Biochemist: The target is the THUMP domain of a probable tRNA sulfurtransferase from Sulfurisphaera tokodaii: KGDFSKLSKVFGIASFSPADVISFSKLQDIVDFVKNKYAEKVKGKKFAIRVRRVGKHNFTSLDAAKVIGSSLYPYSSGVDLENPEIEIHVDIRQDYAYVYDKV

The starting binder is a nanobody, numbered sequentially along its chain: EVQLLESGGGEVQPGGSLRLSCAASGFSFSDYYLSWYRQAPGKQREWVSTITGSGLTEYAESVKGRFTISRDNAKNTLYLQMSSLRAEDTAVYYCAAALLYYPVDGRENEDSYDYWGQGTLVTVKP

Predicted starting complex, target first:
Amino acid sequence: KGDFSKLSKVFGIASFSPADVISFSKLQDIVDFVKNKYAEKVKGKKFAIRVRRVGKHNFTSLDAAKVIGSSLYPYSSGVDLENPEIEIHVDIRQDYAYVYDKV
Amino acid sequence: EVQLLESGGGEVQPGGSLRLSCAASGFSFSDYYLSWYRQAPGKQREWVSTITGSGLTEYAESVKGRFTISRDNAKNTLYLQMSSLRAEDTAVYYCAAALLYYPVDGRENEDSYDYWGQGTLVTVKP
Repeated sequence: KGDFSKLSKVFGIASFSPADVISFSKLQDIVDFVKNKYAEKVKGKKFAIRVRRVGKHNFTSLDAAKVIGSSLYPYSSGVDLENPEIEIHVDIRQDYAYVYDKV
Repeated sequence: EVQLLESGGGEVQPGGSLRLSCAASGFSFSDYYLSWYRQAPGKQREWVSTITGSGLTEYAESVKGRFTISRDNAKNTLYLQMSSLRAEDTAVYYCAAALLYYPVDGRENEDSYDYWGQGTLVTVKP
């Protein structure tokens, strides 16, 4: 057994977190949860957002990524869409969402 | 206050060259997708070129091989080097900046841009 976080850095091996499942009625509910979960984790890091959306909503995946991303940007070192140090995933269903990350 | 300011426009003969600049104040370009758009008299605004935060470039077919987009993040400035200019390049040229948090294929829609400049006129004489 070794230090898996050190191995990931050395070899560039990505790892996924377990997903949180949240209920929502409006996009801001998702934004608030994601900000609370990730504001500290993006500190000193470049990040990117990935949104998948299935269902009928008054917003698009693009809208969601923009709002979620802008809530985290002030805590981060910026964005890197090609090689983020942390990739935040939000899989949106009709009234619930999965939130997880890939490092 | 956030502002984008274009410069470098003017009159030029066909086949000539111009270099446009777009200086940002009130924010840092470094993470932004940057684009040039142009609008000829009586026509809709059209996309010209984009440079990403990582430096990848794309060009409209009508300008490919003649125009070069570049950025200098230290000077907070976007450039468009225009060569082999033609009468159809006559237009007001606008710079635009968007902060994007997700990867996209191809160019962005105009509605995605956070900031726009006021434009600089390029006239290619007949």

Structural biologist: All the structures and shifts in binding here are computed predictions, not measurements.

Biochemist: The first step is Y101H, in the binder's CDR3 loop. The tyrosine nestles against target F47, I49, K66, G69, S70, Y73 and V79, and its backbone hydrogen-bonds to that of I49. Is binding tighter or looser afterward?

Structural biologist: Looser, by prediction, so the start remains our working design. The variant has no reliable placement on the target. Histidine is smaller and more polar, and probably fills this broad site less well.

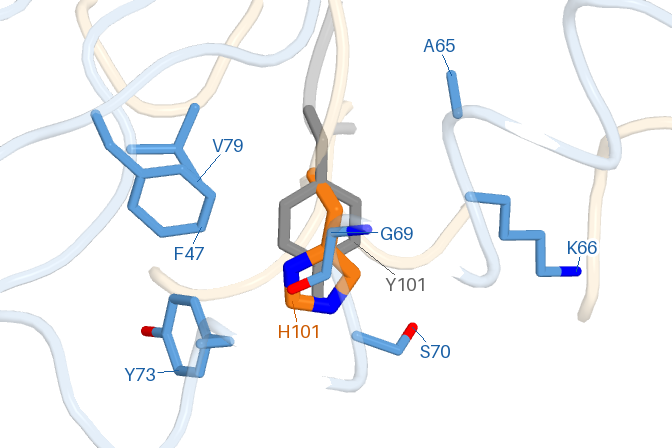
Binder change Y101H is shown with the old side chain gray, the new one orange, and target residues including F47, S70 and Y73 blue. The close-ups each come from a single predicted structure, whose polar contacts are dashed; the text follows the consensus of the predictions, so the two can differ.

Biochemist: In CDR3, P103 rests against target R50, and S112 grazes target K66. Tell me if P103Y with S112D compromises binding.

Structural biologist: Yes, predicted binding is compromised, and the new contacts are uncertain. Losing proline may loosen the loop, but I can't separate that from the added charge.

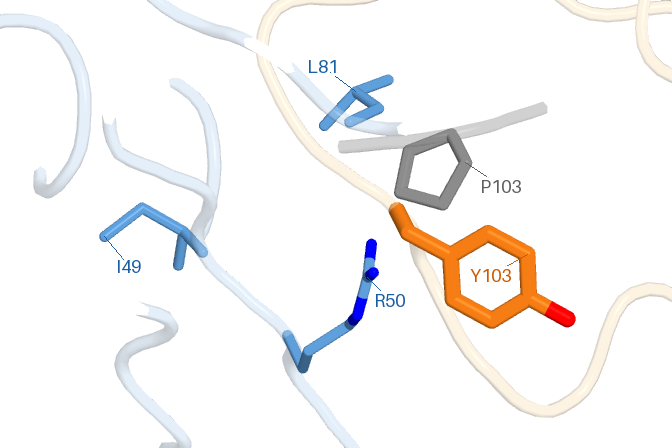
Binder change P103Y is shown with target I49, R50 and L81.

Biochemist: L99 in CDR3 lies against target Y73, and its backbone hydrogen-bonds to target K66. Does L99N sacrifice binding strength?

Structural biologist: Yes, a great deal of predicted strength, and no convincing bound arrangement emerges. Asparagine could offer the same backbone bond, so the likelier cost is the loss of leucine's nonpolar surface against the aromatic ring.

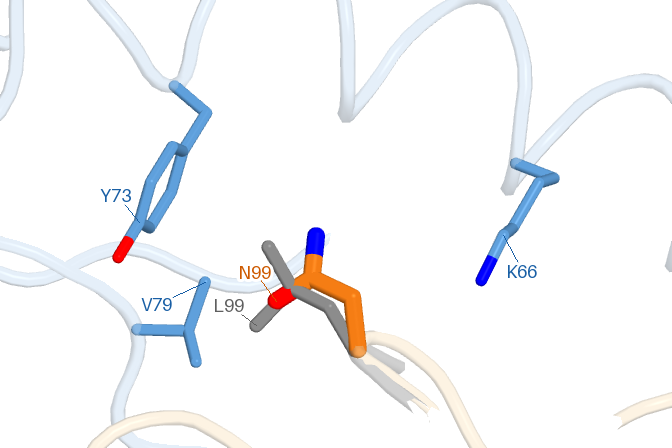
Binder change L99N is overlaid on the earlier design's pose, beside target K66, Y73 and V79.

Biochemist: D31 in CDR1 hydrogen-bonds to target Y73, while Y102 in CDR3 covers target L62 and A65. Would D31V with Y102M be a gain or a loss?

Structural biologist: A predicted loss, with the geometry unresolved. Valine's side chain cannot hydrogen-bond, and methionine offers the target's helix a flexible chain in place of a flat ring. Either could be responsible.

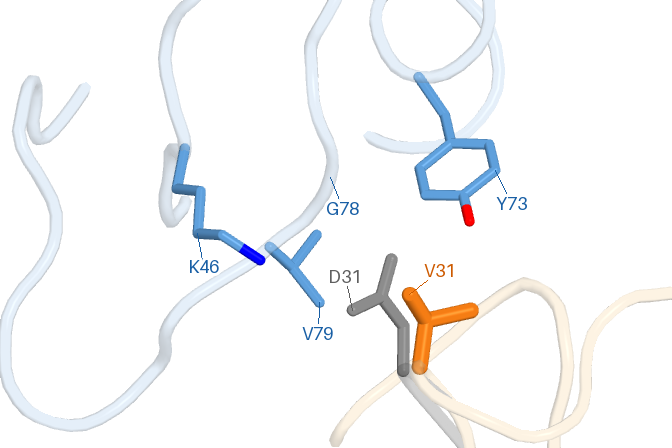
Binder change D31V is overlaid on the earlier pose, near target K46, Y73 and V79.

Biochemist: Consider S54K with L99E. S54 in CDR2 hydrogen-bonds to target E82, and L99 meets target Y73 and K66. Does the pair raise, lower or preserve binding?

Structural biologist: It lowers computed binding sharply. Both new charges look complementary to nearby target residues, but there is no dependable structure to support either pairing. Since replacing L99 alone is also costly, losing the leucine may be explanation enough.

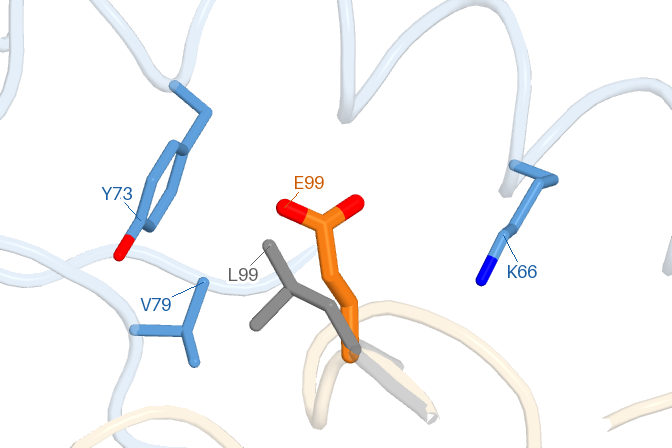
Binder change L99E is placed on the earlier pose, with target K66, Y73 and V79.

Biochemist: L56 in CDR2 only brushes target E82, and E108 in CDR3 has no consistent target contact. Tighter or looser after L56R with E108L?

Structural biologist: Tighter in the prediction, and both changes enter the working design. R56 still only brushes E82, and L108 has no regular partner, so the contacts don't explain it. Arginine may attract the glutamate from a distance, though neither change can take the credit alone.

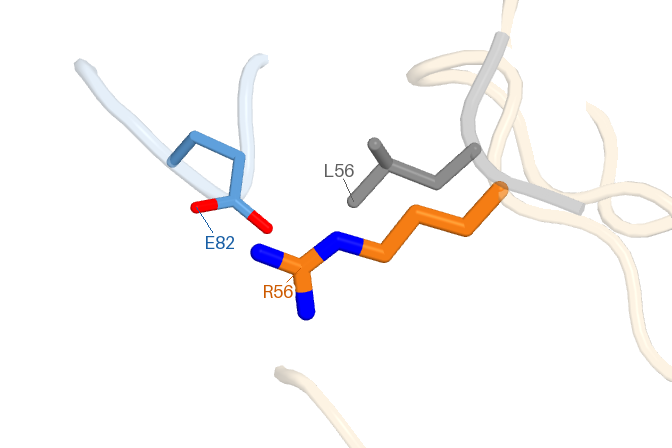
Binder change L56R is shown beside target E82.

Biochemist: L100 in CDR3 makes only glancing contact with target V79 and L81. Does L100Y sacrifice binding strength?

Structural biologist: Yes, modelled strength falls steeply, and the binder's position becomes uncertain. Light contact doesn't mean spare room. A bulkier ring might crowd the interface or displace the neighboring binder residues L99 and Y101.

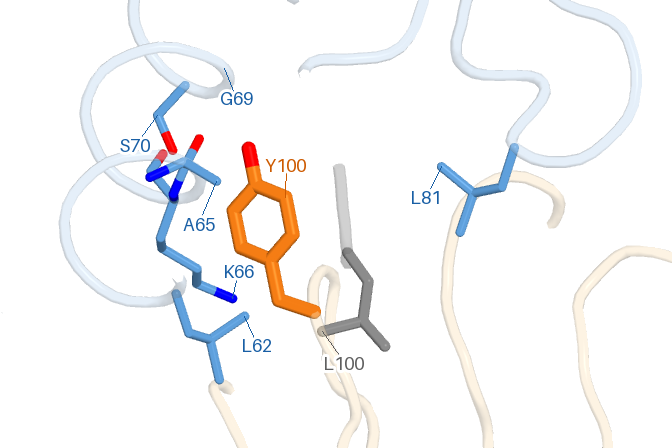
Binder change L100Y is overlaid on the earlier pose, with target residues including A65, K66 and L81.

Biochemist: In this working design, D31 leans on target V79 and hydrogen-bonds to its backbone. D114 in CDR3 forms a salt bridge with target K66. Would D31W with D114E be a gain or a loss?

Structural biologist: A large predicted loss, leaving no contacts I can trust. Tryptophan replaces a small acid with a big ring, while glutamate keeps the charge but may overreach the lysine. Their effects can't be told apart.

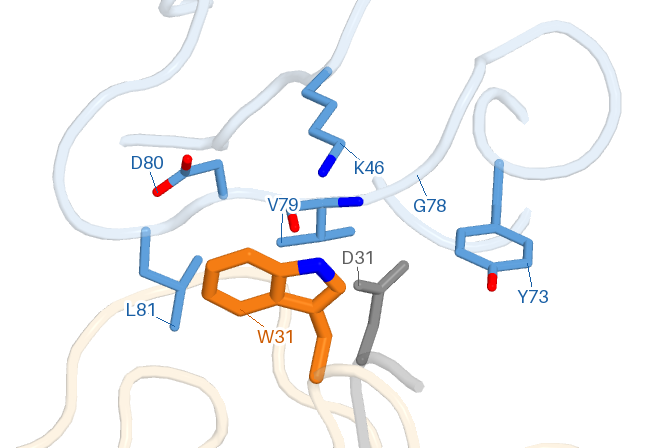
Binder change D31W is shown with target residues including K46, Y73 and V79.

Biochemist: Consider P103T, where the proline now sits against target L81. Does it raise, lower or preserve binding?

Structural biologist: It lowers predicted binding. Threonine only skims L81. Proline's ring probably supplies both a snug nonpolar contact and a constrained backbone, which would also fit the earlier step containing P103Y.

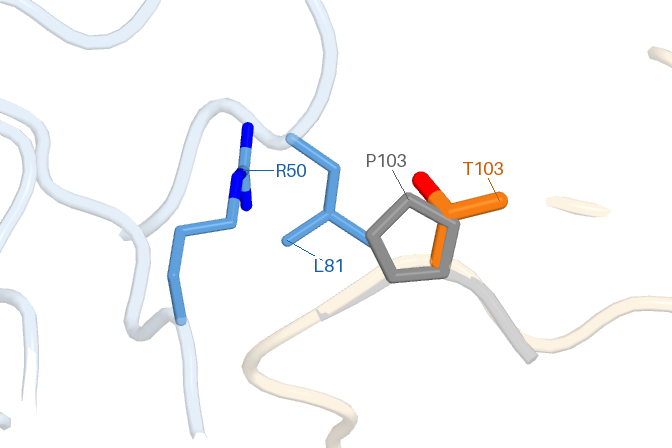
Binder change P103T is shown with target R50 and L81.

Biochemist: Y102 currently lies against target A65. Give me a call on Y102K: keep, cut or indifferent?

Structural biologist: Cut; expected binding worsens greatly, and the variant finds no clear seat on the target. A charged lysine is probably a poor cover for this nonpolar stretch of helix.

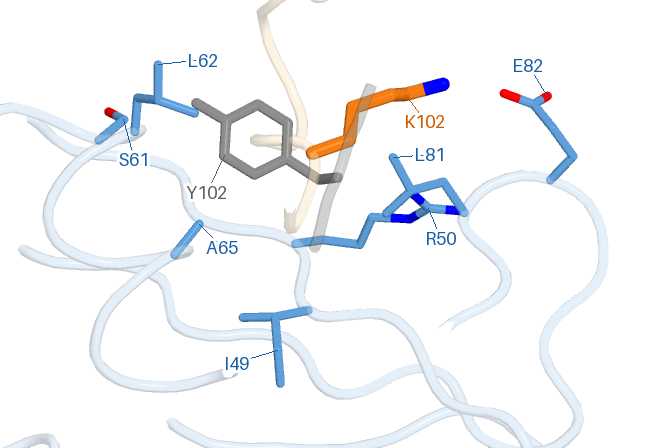
Binder change Y102K is shown with target residues including R50, L62 and A65.

Biochemist: S28 in CDR1 makes no lasting contact with the target. Tighter or looser after S28V?

Structural biologist: Tighter, as modelled, so it joins the working design. Valine itself just grazes target Y73. However, binder D31 now settles against Y73 and gives up its bond to the target's V79 backbone, while binder R56 gains a salt bridge with target E82. The benefit may be indirect, through a shift in how the loops sit.

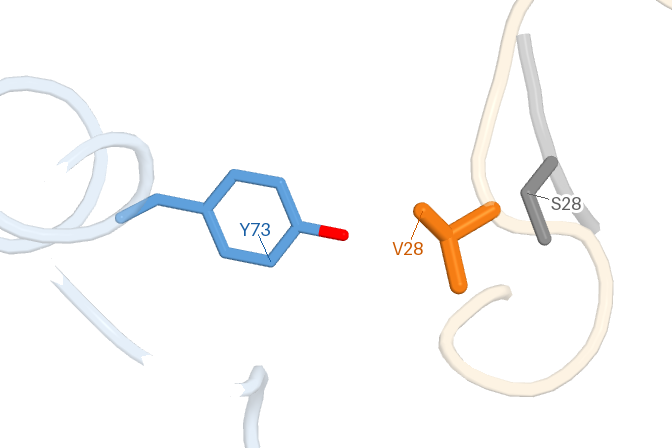
Binder change S28V is shown beside target Y73.

Biochemist: D31 now hydrogen-bonds to target Y73 and presses against both it and target V79. Does D31R sacrifice binding strength?

Structural biologist: Yes, predicted strength drops heavily, with no well-defined complex. Arginine is much longer and reverses the charge, which may be unwelcome near target K46.

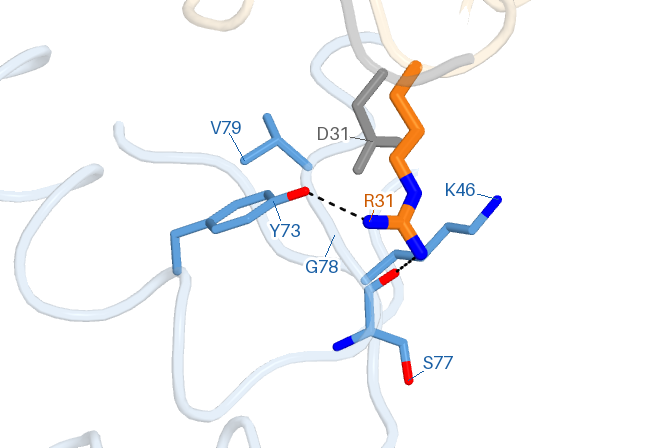
Binder change D31R is shown with target residues including K46, Y73 and V79.

Biochemist: Given those same aspartate contacts with target Y73 and V79, would D31F be a gain or a loss?

Structural biologist: A large computed loss, and I can't say where the ring ends up. Aromatic and nonpolar neighbors might seem to suit phenylalanine, but they apparently don't make up for its bulk or for the missing acid group.

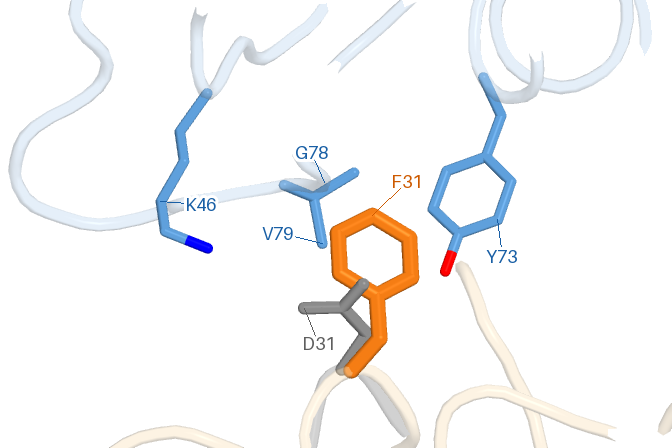
Binder change D31F is placed on the earlier pose, near target K46, Y73 and V79.

Biochemist: Consider D31N, again replacing the aspartate that meets target Y73 and V79. Does it raise, lower or preserve binding?

Structural biologist: It lowers predicted binding greatly. Asparagine keeps the hydrogen bond to Y73, but the close packing against Y73 and V79 disappears, as does the backbone bond from binder L99 to target K66. Because the size hardly changes, I infer that the charged carboxylate itself matters. That fits every replacement tried here.

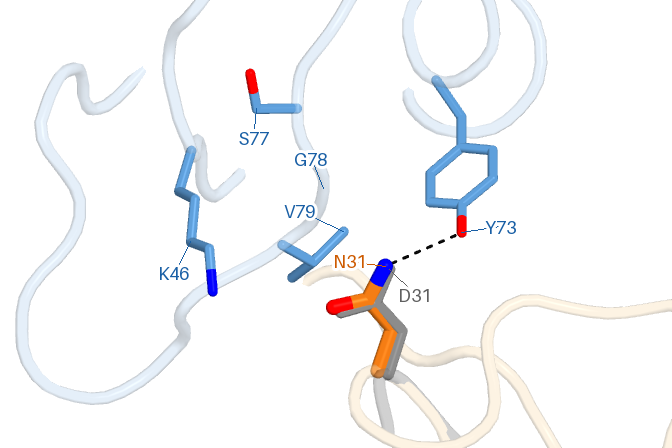
Binder change D31N is shown with target residues including Y73, G78 and V79.

Biochemist: Back to L99, with its side chain on target Y73 and its backbone bonded to target K66. Is L99S a keep, a cut or indifferent?

Structural biologist: Cut; modelled binding is far weaker, and no trustworthy arrangement appears. Like asparagine and glutamate, serine is polar, which suggests that Y73 needs a substantial hydrophobic partner here.

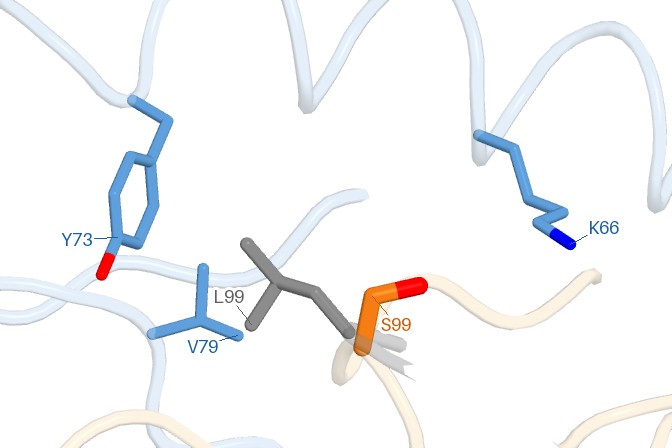
Binder change L99S is shown with target K66, Y73 and V79.

Biochemist: A98 in CDR3 has no stable contact with the target. Tighter or looser after A98I?

Structural biologist: Predicted to be tighter, and the working design takes it on. Isoleucine lightly touches target K66, and binder Y33 in CDR1 regains the packing against target L81 seen in the starting design. The larger, branched side chain may brace the base of CDR3, since its own contact seems too slight to explain the gain.

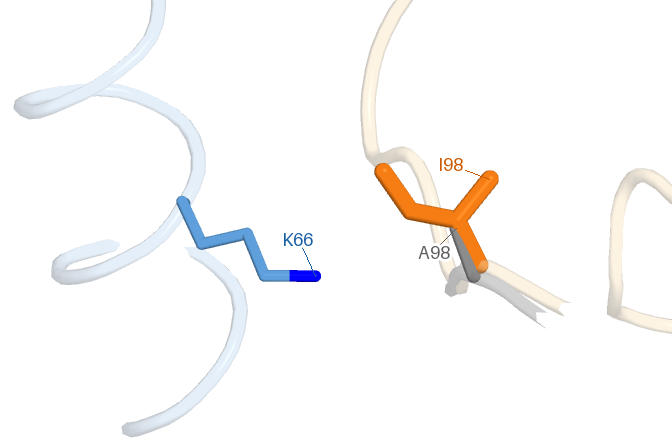
Binder change A98I is shown beside target K66.

Biochemist: Y101 retains its broad site and backbone pairing with target I49, and now also hydrogen-bonds to the side chain and backbone of target S70. D114 still pairs with target K66. Your call on Y101R with D114E: keep, cut or indifferent?

Structural biologist: Cut; predicted binding is much worse, and the interface can't be placed with confidence. Arginine probably cannot reproduce the tyrosine's fit, in line with the histidine result. D114E may contribute too, but it never appears alone.

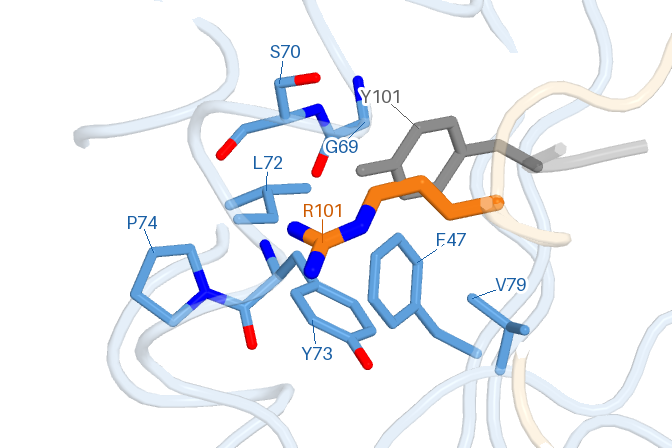
Binder change Y101R is overlaid on the earlier pose, with target residues including F47, S70 and Y73.

Biochemist: Which design comes out best overall?

Structural biologist: The one carrying S28V, L56R, A98I and E108L: EVQLLESGGGEVQPGGSLRLSCAASGFVFSDYYLSWYRQAPGKQREWVSTITGSGRTEYAESVKGRFTISRDNAKNTLYLQMSSLRAEDTAVYYCAAILLYYPVDGRLNEDSYDYWGQGTLVTVKP

It is predicted to bind far better than the start, with moderate confidence in the modelled interface.

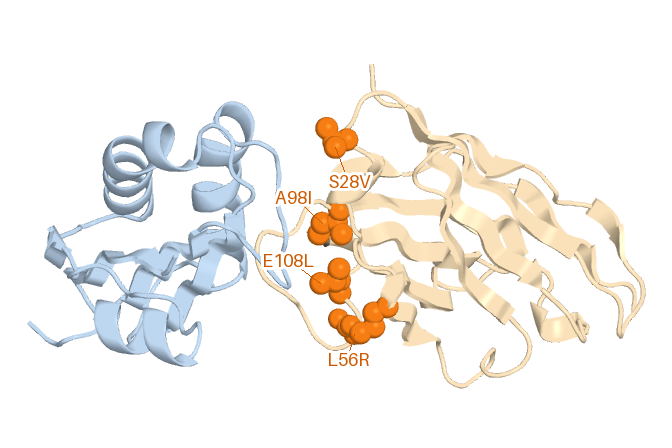
The whole final complex is shown with the target pale blue, the binder pale orange, and side chains that differ from the start as orange spheres.

Biochemist: So what does this target want from a binder?

Structural biologist: The predictions favor a largely nonpolar CDR3 spread across the target's helix and neighboring strand. At its center is Y101, pairing with the backbone of target I49, hydrogen-bonding to target S70 and filling the site around target F47, Y73 and V79. Beside it, they favor leucine at binder position 99 against target Y73, leucine over tyrosine at 100, tyrosine at 102 over target L62 and A65, and proline at 103 against target L81.

In CDR1, they strongly favor aspartate at 31, facing target Y73 and V79. The best design also sets Y33 against target L81, S54 against target E82 and D114 against target K66, though no step isolates those contacts.

The predicted gains come from the margins: branched nonpolar side chains at binder positions 28 and 98, and R56 together with L108. The predictions argue against polar residues at 99, histidine or a positive charge in place of Y101, lysine at 102, and trading away the acid at 31, even for something as similar as asparagine.